User: The target is dynein light chain Tctex-type 1, from Ditrysia: MAAASSTAAAQQAAEEDDDDVTFNVEDVQKIVRDNIELCLGGNTYSHSRCAQWISNITDKTLTRLNKLNKPFKYIMRITITQKNGAGIHTAASYYWDIATDGSCTVRWENKYMYCIVNIWGLALQL

The starting minibinder is: MSFIFYSKEDFNEEELDESVKKILEELIKEMIELVKNYPDTVTSLYFQGDGKSKVFEELSKEE

Folding the sequences together gives this model.
């Protein structure tokens, strides 16, 4: 069998990694989770404040995503819902099917609310 | 119930790639259904850019 994996790793390090159009889910999830916590972590659900919270999460997340310098066009969906039972949050996540490559979902909660963020990275033509 | 759409510039269907249009349309359908079932929910959709854009807000339909 070809044992190229060790050698391929050395070659890939010389050429950078192979994530030219790869959407790194772990990096994006951490960025998103940190920003959700920063914006929502100390709050109870307030329907009237959600627009401001969403705007803040969106701006902070895009700033950090743009620092990744990936050739992506981003689509981001943020949903905040008052906590009414964990099962409802799970059902909502099921309805929001993420079927395309270069996407991830972050589910976050505190005692009062859920926040679900879906992010799609659509590759730009470079 | 609110639906917020962010765009870096005025939203213009003519500027959108067809595959992006399909994605946005499917997402919007899902979002409308979600807010119909969960009235204490706010959802938003952002497309491309740095977030310097109009905020679009749509209420769930009421019969």
């Amino acid at each position: 069998m070809a044992a190229a994996s060790s050698t391929a790793a050395a070659q890939q390090a010389a050429e950078e990694d192979d994530d030219d159009v790869t959407f790194n889910v772990e990096d994006v999830q951490k960025i998103v989770r940190d920003n959700i916590e920063l914006c929502l972590g100390g709050n109870t659900y307030s329907h009237s404040r959600c627009a401001q919270w969403i705007s803040n999460i969106t701006d902070k997340t895009l700033t950090r995503l743009n620092k990744l310098n990936k050739p992506f066009k981003y689509i981001m969906r943020i949903t905040i819902t008052q906590k009414n039972g964990a099962g409802i949050h799970t059902a909502a996540s099921y309805y929001w099917d993420i079927a395309t490559d270069g996407s991830c979902t972050v589910r976050w909660e505190n005692k009062y609310m859920y926040c679900i963020v879906n992010i799609w990275g659509l590759a730009l033509q470079l | 119930m609110s639906f917020i759409f962010y765009s870096k510039e005025d939203f213009n269907e003519e500027e959108l790639d067809e595959s992006v249009k399909k994605i946005l349309e499917e997402l919007i359908k899902e979002m409308i259904e979600l807010v119909k079932n969960y009235p204490d929910t706010v959802t938003s959709l952002y497309f491309q850019g740095d977030g310097k854009s109009k905020v679009f807000e749509e209420l769930s339909k009421e019969e």

Where do they meet?

Reply: Binder strand 41–48 pairs with target strand 74–82, beside the target helix bearing Ala51, Ile54 and Thr58. The binder's first helix covers target Ile75, Arg77 and Trp120. All structures and effects here come from computed predictions, not measurements.

User: What happens with aspartate in place of binder Leu34, tyrosine in place of Asp40 and lysine in place of Thr43?

Reply: Predicted binding is far weaker, with no reliable pose. Leu34 and Thr43 originally touch target Thr79, and Asp40 forms backbone hydrogen bonds with target Gln82. New charges near Thr79 may be costly, but the edits cannot be separated.

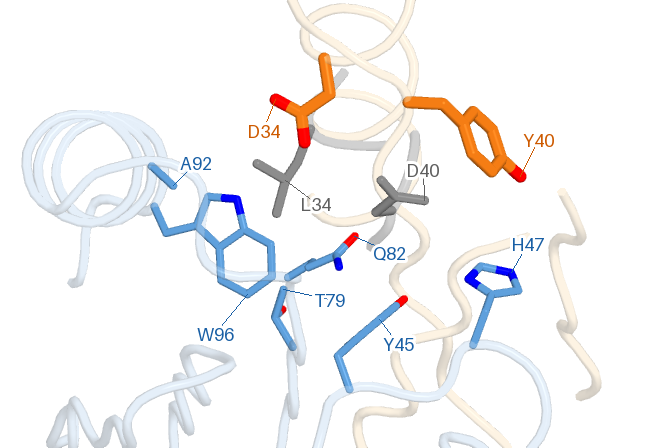
Tyr40 and Asp34 overlaid on the earlier pose near target Tyr45, Thr79 and Gln82, with old side chains gray, new ones orange and target residues blue. The close-ups each come from a single predicted structure, whose polar contacts are dashed; the text counts only contacts that most of the models share.

User: Isoleucine in place of Ser44?

Reply: The modelled interaction holds about level. Isoleucine keeps the backbone pairing with target Ile78 and packing against Ile54, and adds Ala51. Binder Ile4 loses Ala51 and Thr43 loses a hydrogen bond, perhaps cancelling the gain.

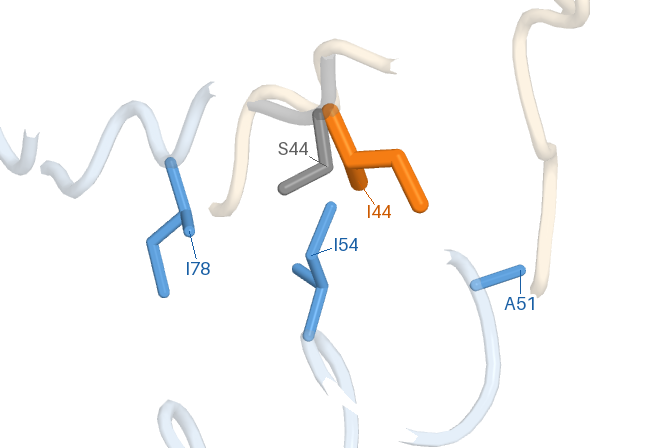
Isoleucine at 44 with target Ala51, Ile54 and Ile78.

User: Arginine in place of Tyr38?

Reply: Predicted binding barely changes. This loop position trades packing against target Ile88 for a hydrogen bond to Thr90, apparently an even exchange.

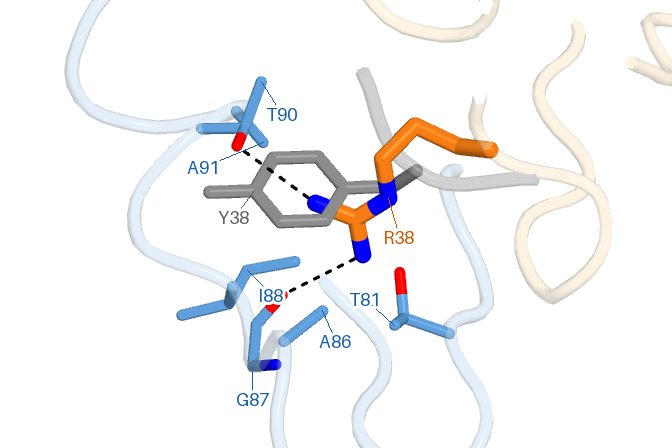
Arginine at 38 with target Ile88 and Thr90.

User: Tryptophan in place of Ile4?

Reply: The predicted effect is strongly negative. Isoleucine rests against target Ala51, whereas the mutant has no dependable placement. The large indole may not fit beside that helix.

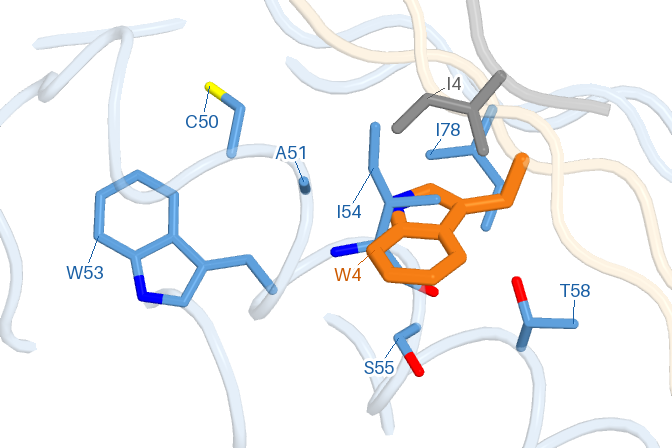
Tryptophan at 4 overlaid on the earlier pose near target Ala51, Ile54 and Ser55.

User: Histidine in place of Tyr38?

Reply: The computed effect is neutral. Histidine gives up target Ile88 and only grazes His89, suggesting that the tyrosine's packing contributes little.

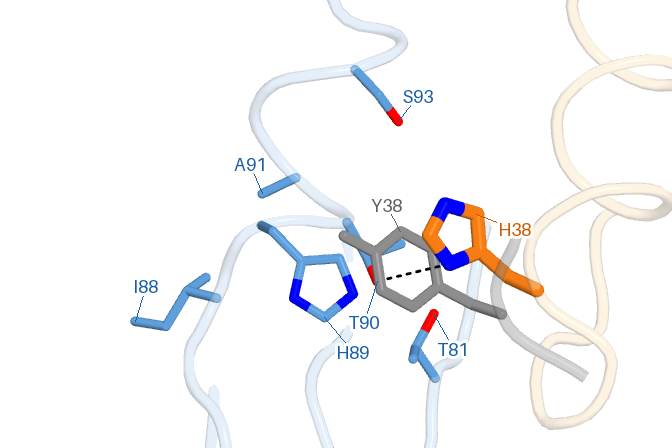
Histidine at 38 with target Ile88 and His89.

User: Glutamine in place of Asp40?

Reply: The modelled interaction stays much the same. Backbone hydrogen bonds to target Tyr45, Thr81 and Gln82 persist, and added packing against Tyr45 and Gln82 brings no evident benefit.

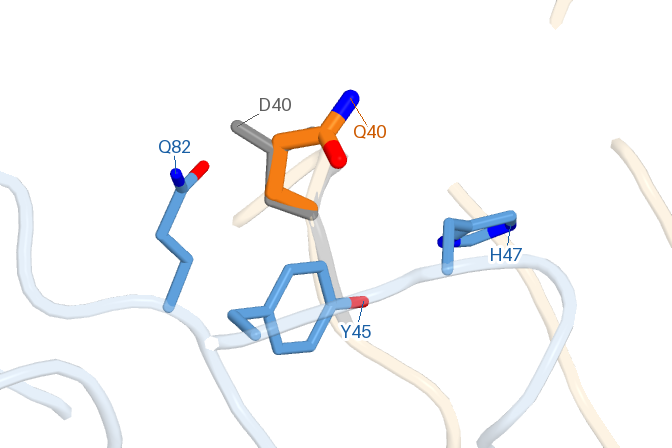
Glutamine at 40 with target Tyr45 and Gln82.

User: Tyrosine in place of Gln48?

Reply: Predicted binding is essentially unchanged. The backbone still pairs with target Tyr74, and the ring now lies against Tyr74 and Asn66. Binder Met1 and Ile4 lose their contacts, possibly offsetting that.

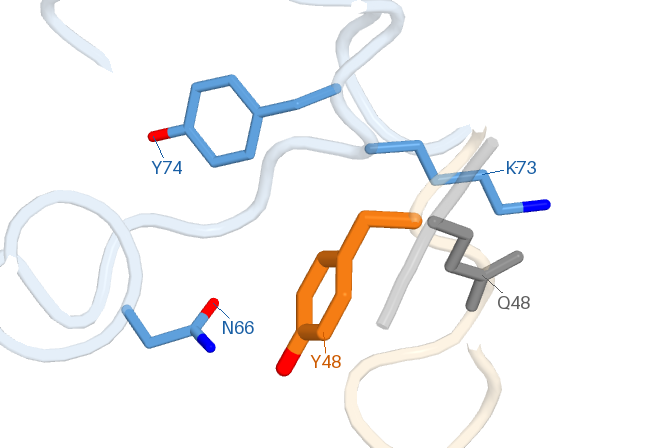
Tyrosine at 48 with target Asn66 and Tyr74.

User: Tyrosine in place of Met31?

Reply: This edit is computed to be unfavorable. Methionine lies along target Arg77, and the mutant's pose is uncertain. A rigid ring may fit that space less well than a flexible chain.

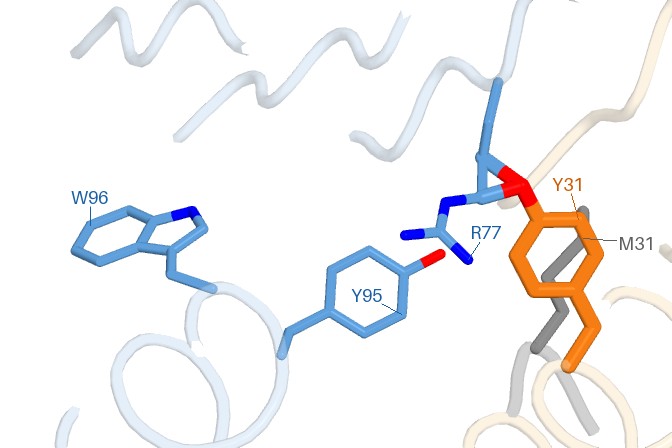
Tyrosine at 31 with target Arg77, Tyr95 and Trp96.

User: Tryptophan in place of Glu30, leucine in place of Ser44 and methionine in place of Tyr46?

Reply: The modelled interaction gets much weaker, leaving no trustworthy pose. The edits remove Glu30's salt bridge to target Arg77, enlarge the side chain facing Ile54, and take away the ring against Thr58 and Leu62. Any of these could be responsible.

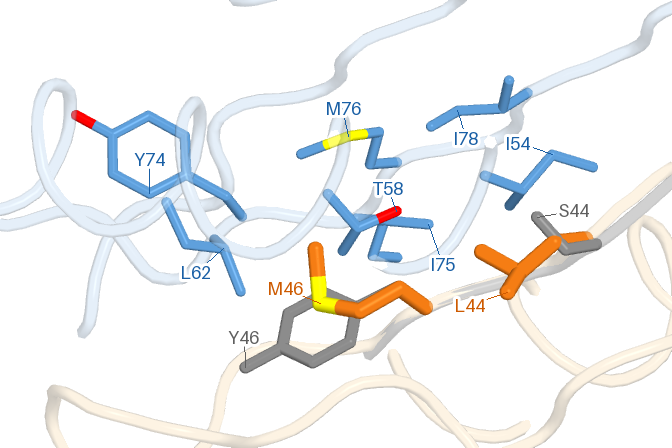
Met46 and Leu44 with target Ile54, Thr58 and Leu62.

User: Asparagine in place of Leu27?

Reply: Predicted binding is stronger, and this mutant becomes the incumbent. Leucine packs against target Trp120. Asparagine keeps that contact while also touching and hydrogen bonding to Arg77. Giving the arginine a polar partner plausibly explains the gain, which comes even though binder Met1 and Ile4 lose their contacts.

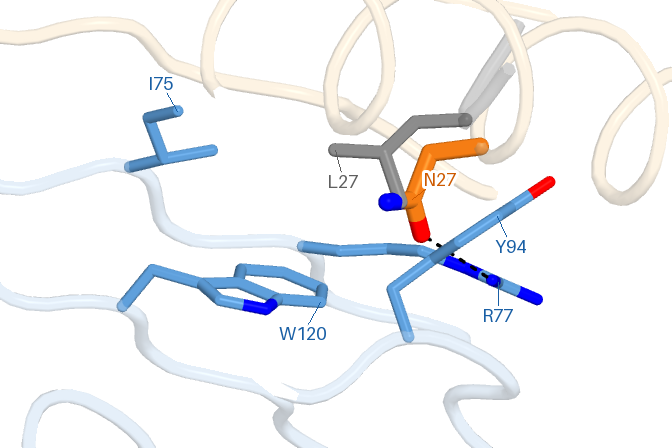
Asparagine at 27 with target Arg77 and Trp120.

User: Threonine in place of Val20?

Reply: Against the new incumbent, the predicted effect is negligible. Threonine, similar to valine in shape, still touches target Leu122. Elsewhere, binder Phe47 gains target Lys73, while Glu30's salt bridge and Asp40's packing against target Tyr45 drop out.

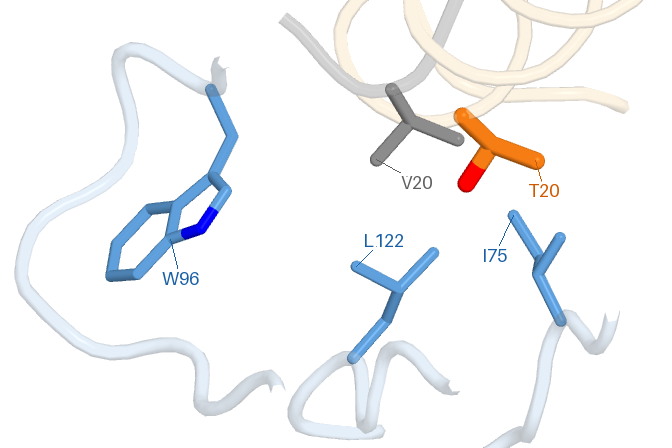
Threonine at 20 with target Ile75 and Leu122.

User: Valine in place of Ile23, glutamine in place of Tyr46 and methionine in place of Phe47?

Reply: The combination is computed to be highly unfavorable, with no settled pose. In the incumbent, Ile23 touches target Ile75, Trp96 and Trp120, Tyr46 touches Thr58 and Leu62, and Phe47 touches Ile75. Thinning the nonpolar packing on both faces of the paired strands may be the cause, though no edit is isolated.

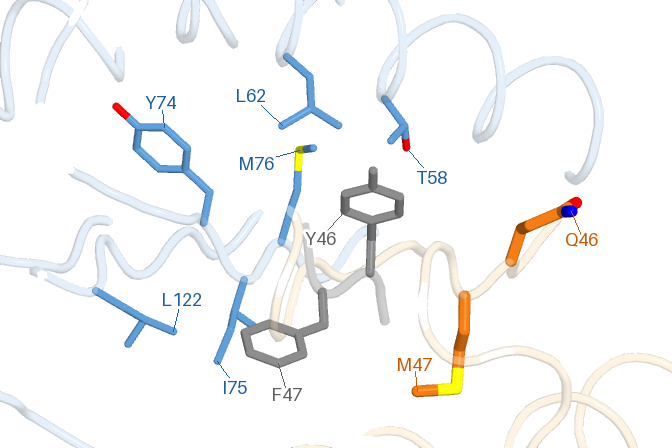
Gln46 and Met47 overlaid on the earlier pose near target Thr58, Leu62 and Ile75.

User: Tyrosine in place of Glu15, asparagine in place of Asp40 and lysine in place of Ser53?

Reply: The modelled interaction gets stronger, so all three edits enter the incumbent. Asn40 keeps the aspartate's contacts and adds a hydrogen bond to target Gln82. Positions 15 and 53 make no lasting target contact before or after. Binder Ser60 and Glu62 reach target His47 as Val42 leaves it. The new bonds may help, but no single edit can take the credit.

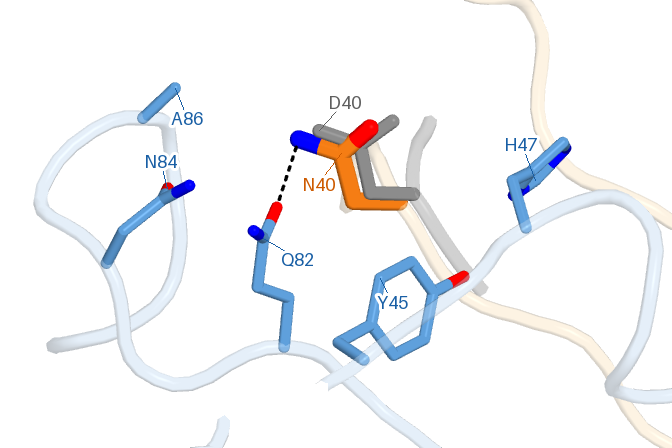
Asparagine at 40 with target Tyr45, His47 and Gln82.

User: Aspartate in place of Ser44?

Reply: Predicted binding is much weaker. Backbone pairing with target Ile78 survives, but binder Thr41 loses its bond to target Tyr45, and Ser60 and Glu62 leave His47. Since isoleucine is tolerated here in the starting design, the likely problem is charge beside the nonpolar target Ile54 and Ile78, rather than size.

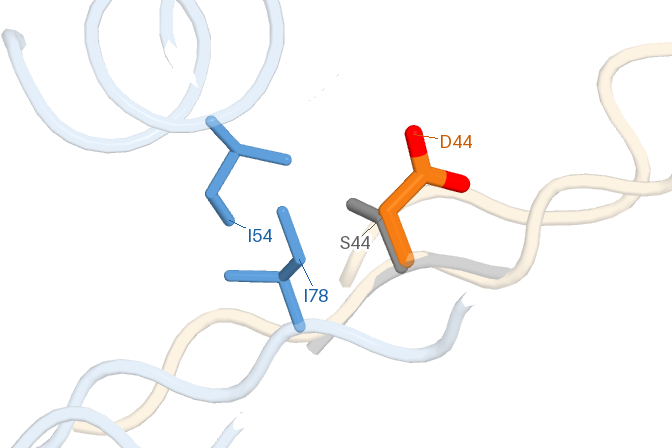
Aspartate at 44 with target Ile54 and Ile78.

User: Glutamate in place of Lys22?

Reply: The predicted effect is close to nil. Neither side chain at this helix position holds a target contact, which probably explains why reversing the charge matters so little.

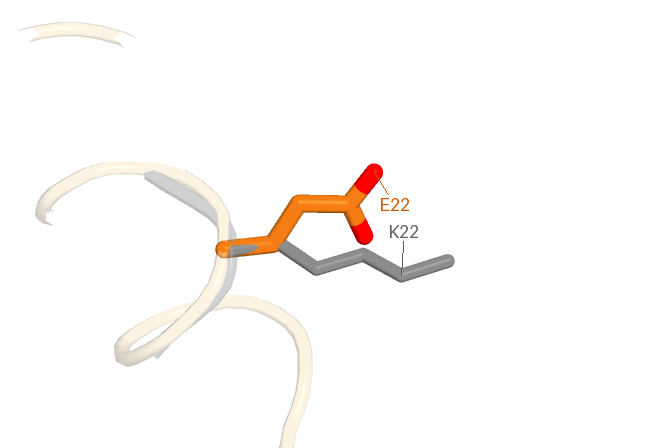
Glutamate at 22, with no target residue close enough to draw.

User: Leucine in place of Gln48?

Reply: The predicted effect is positive, and the edit is kept. Glutamine touches target Leu62 and hydrogen bonds to Asn66. Leucine instead packs against Tyr74 and Met76, retaining the backbone pairing. Binder Lys52 gains a hydrogen bond to target Ser55, while Phe47 leaves Ile75. A compact nonpolar chain may suit this pocket better than an amide or the bulkier tyrosine, although tyrosine's result comes from the starting design.

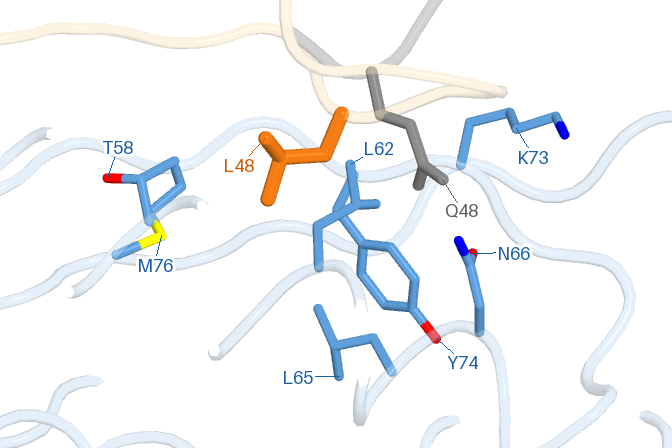
Leucine at 48 with target Leu62, Asn66, Tyr74 and Met76.

User: Which design comes out best overall?

Reply: This latest incumbent, carrying Tyr15, Asn27, Asn40, Leu48 and Lys53, has a confidently modelled interface and far stronger predicted binding than the start: MSFIFYSKEDFNEEYLDESVKKILEENIKEMIELVKNYPNTVTSLYFLGDGKKKVFEELSKEE

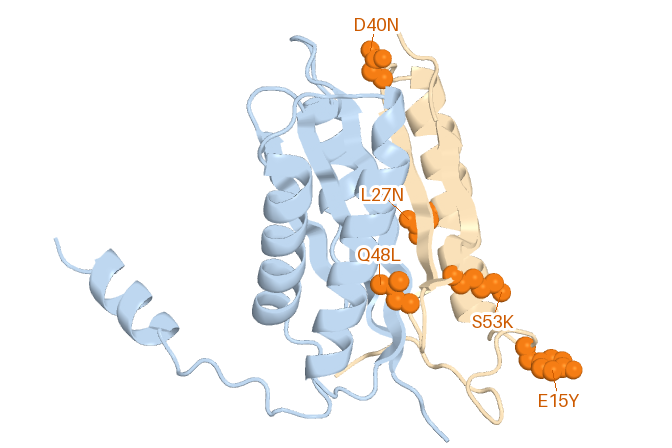
The final complex, with the target pale blue, the binder pale orange and side chains that differ from the start as orange spheres.

User: What does this target want from a binder?

Reply: The predictions favor a strand whose backbone, at binder positions 40, 42, 44, 46 and 48, pairs with target Gln82, Ile80, Ile78, Met76 and Tyr74. Along it, they favor leucine at 48 and an uncharged residue at 44. Asn40 fits beside target Gln82, though its benefit is not isolated. Thr43, Tyr46 and Phe47 seem worth keeping, on the evidence of combined edits only.

On the binder helix, the predictions favor asparagine at 27 and flexible methionine at 31 around target Arg77, which also forms a salt bridge with Glu30. Nonpolar Ile23, Leu24 and Leu34 cover target Ile75, Trp120 and Thr79. Positions 20, 22 and 38 tolerate the edits tried.

The predictions disfavor aspartate at 44, tryptophan at 4, tyrosine at 31, and combined edits that strip nonpolar packing from the paired strands.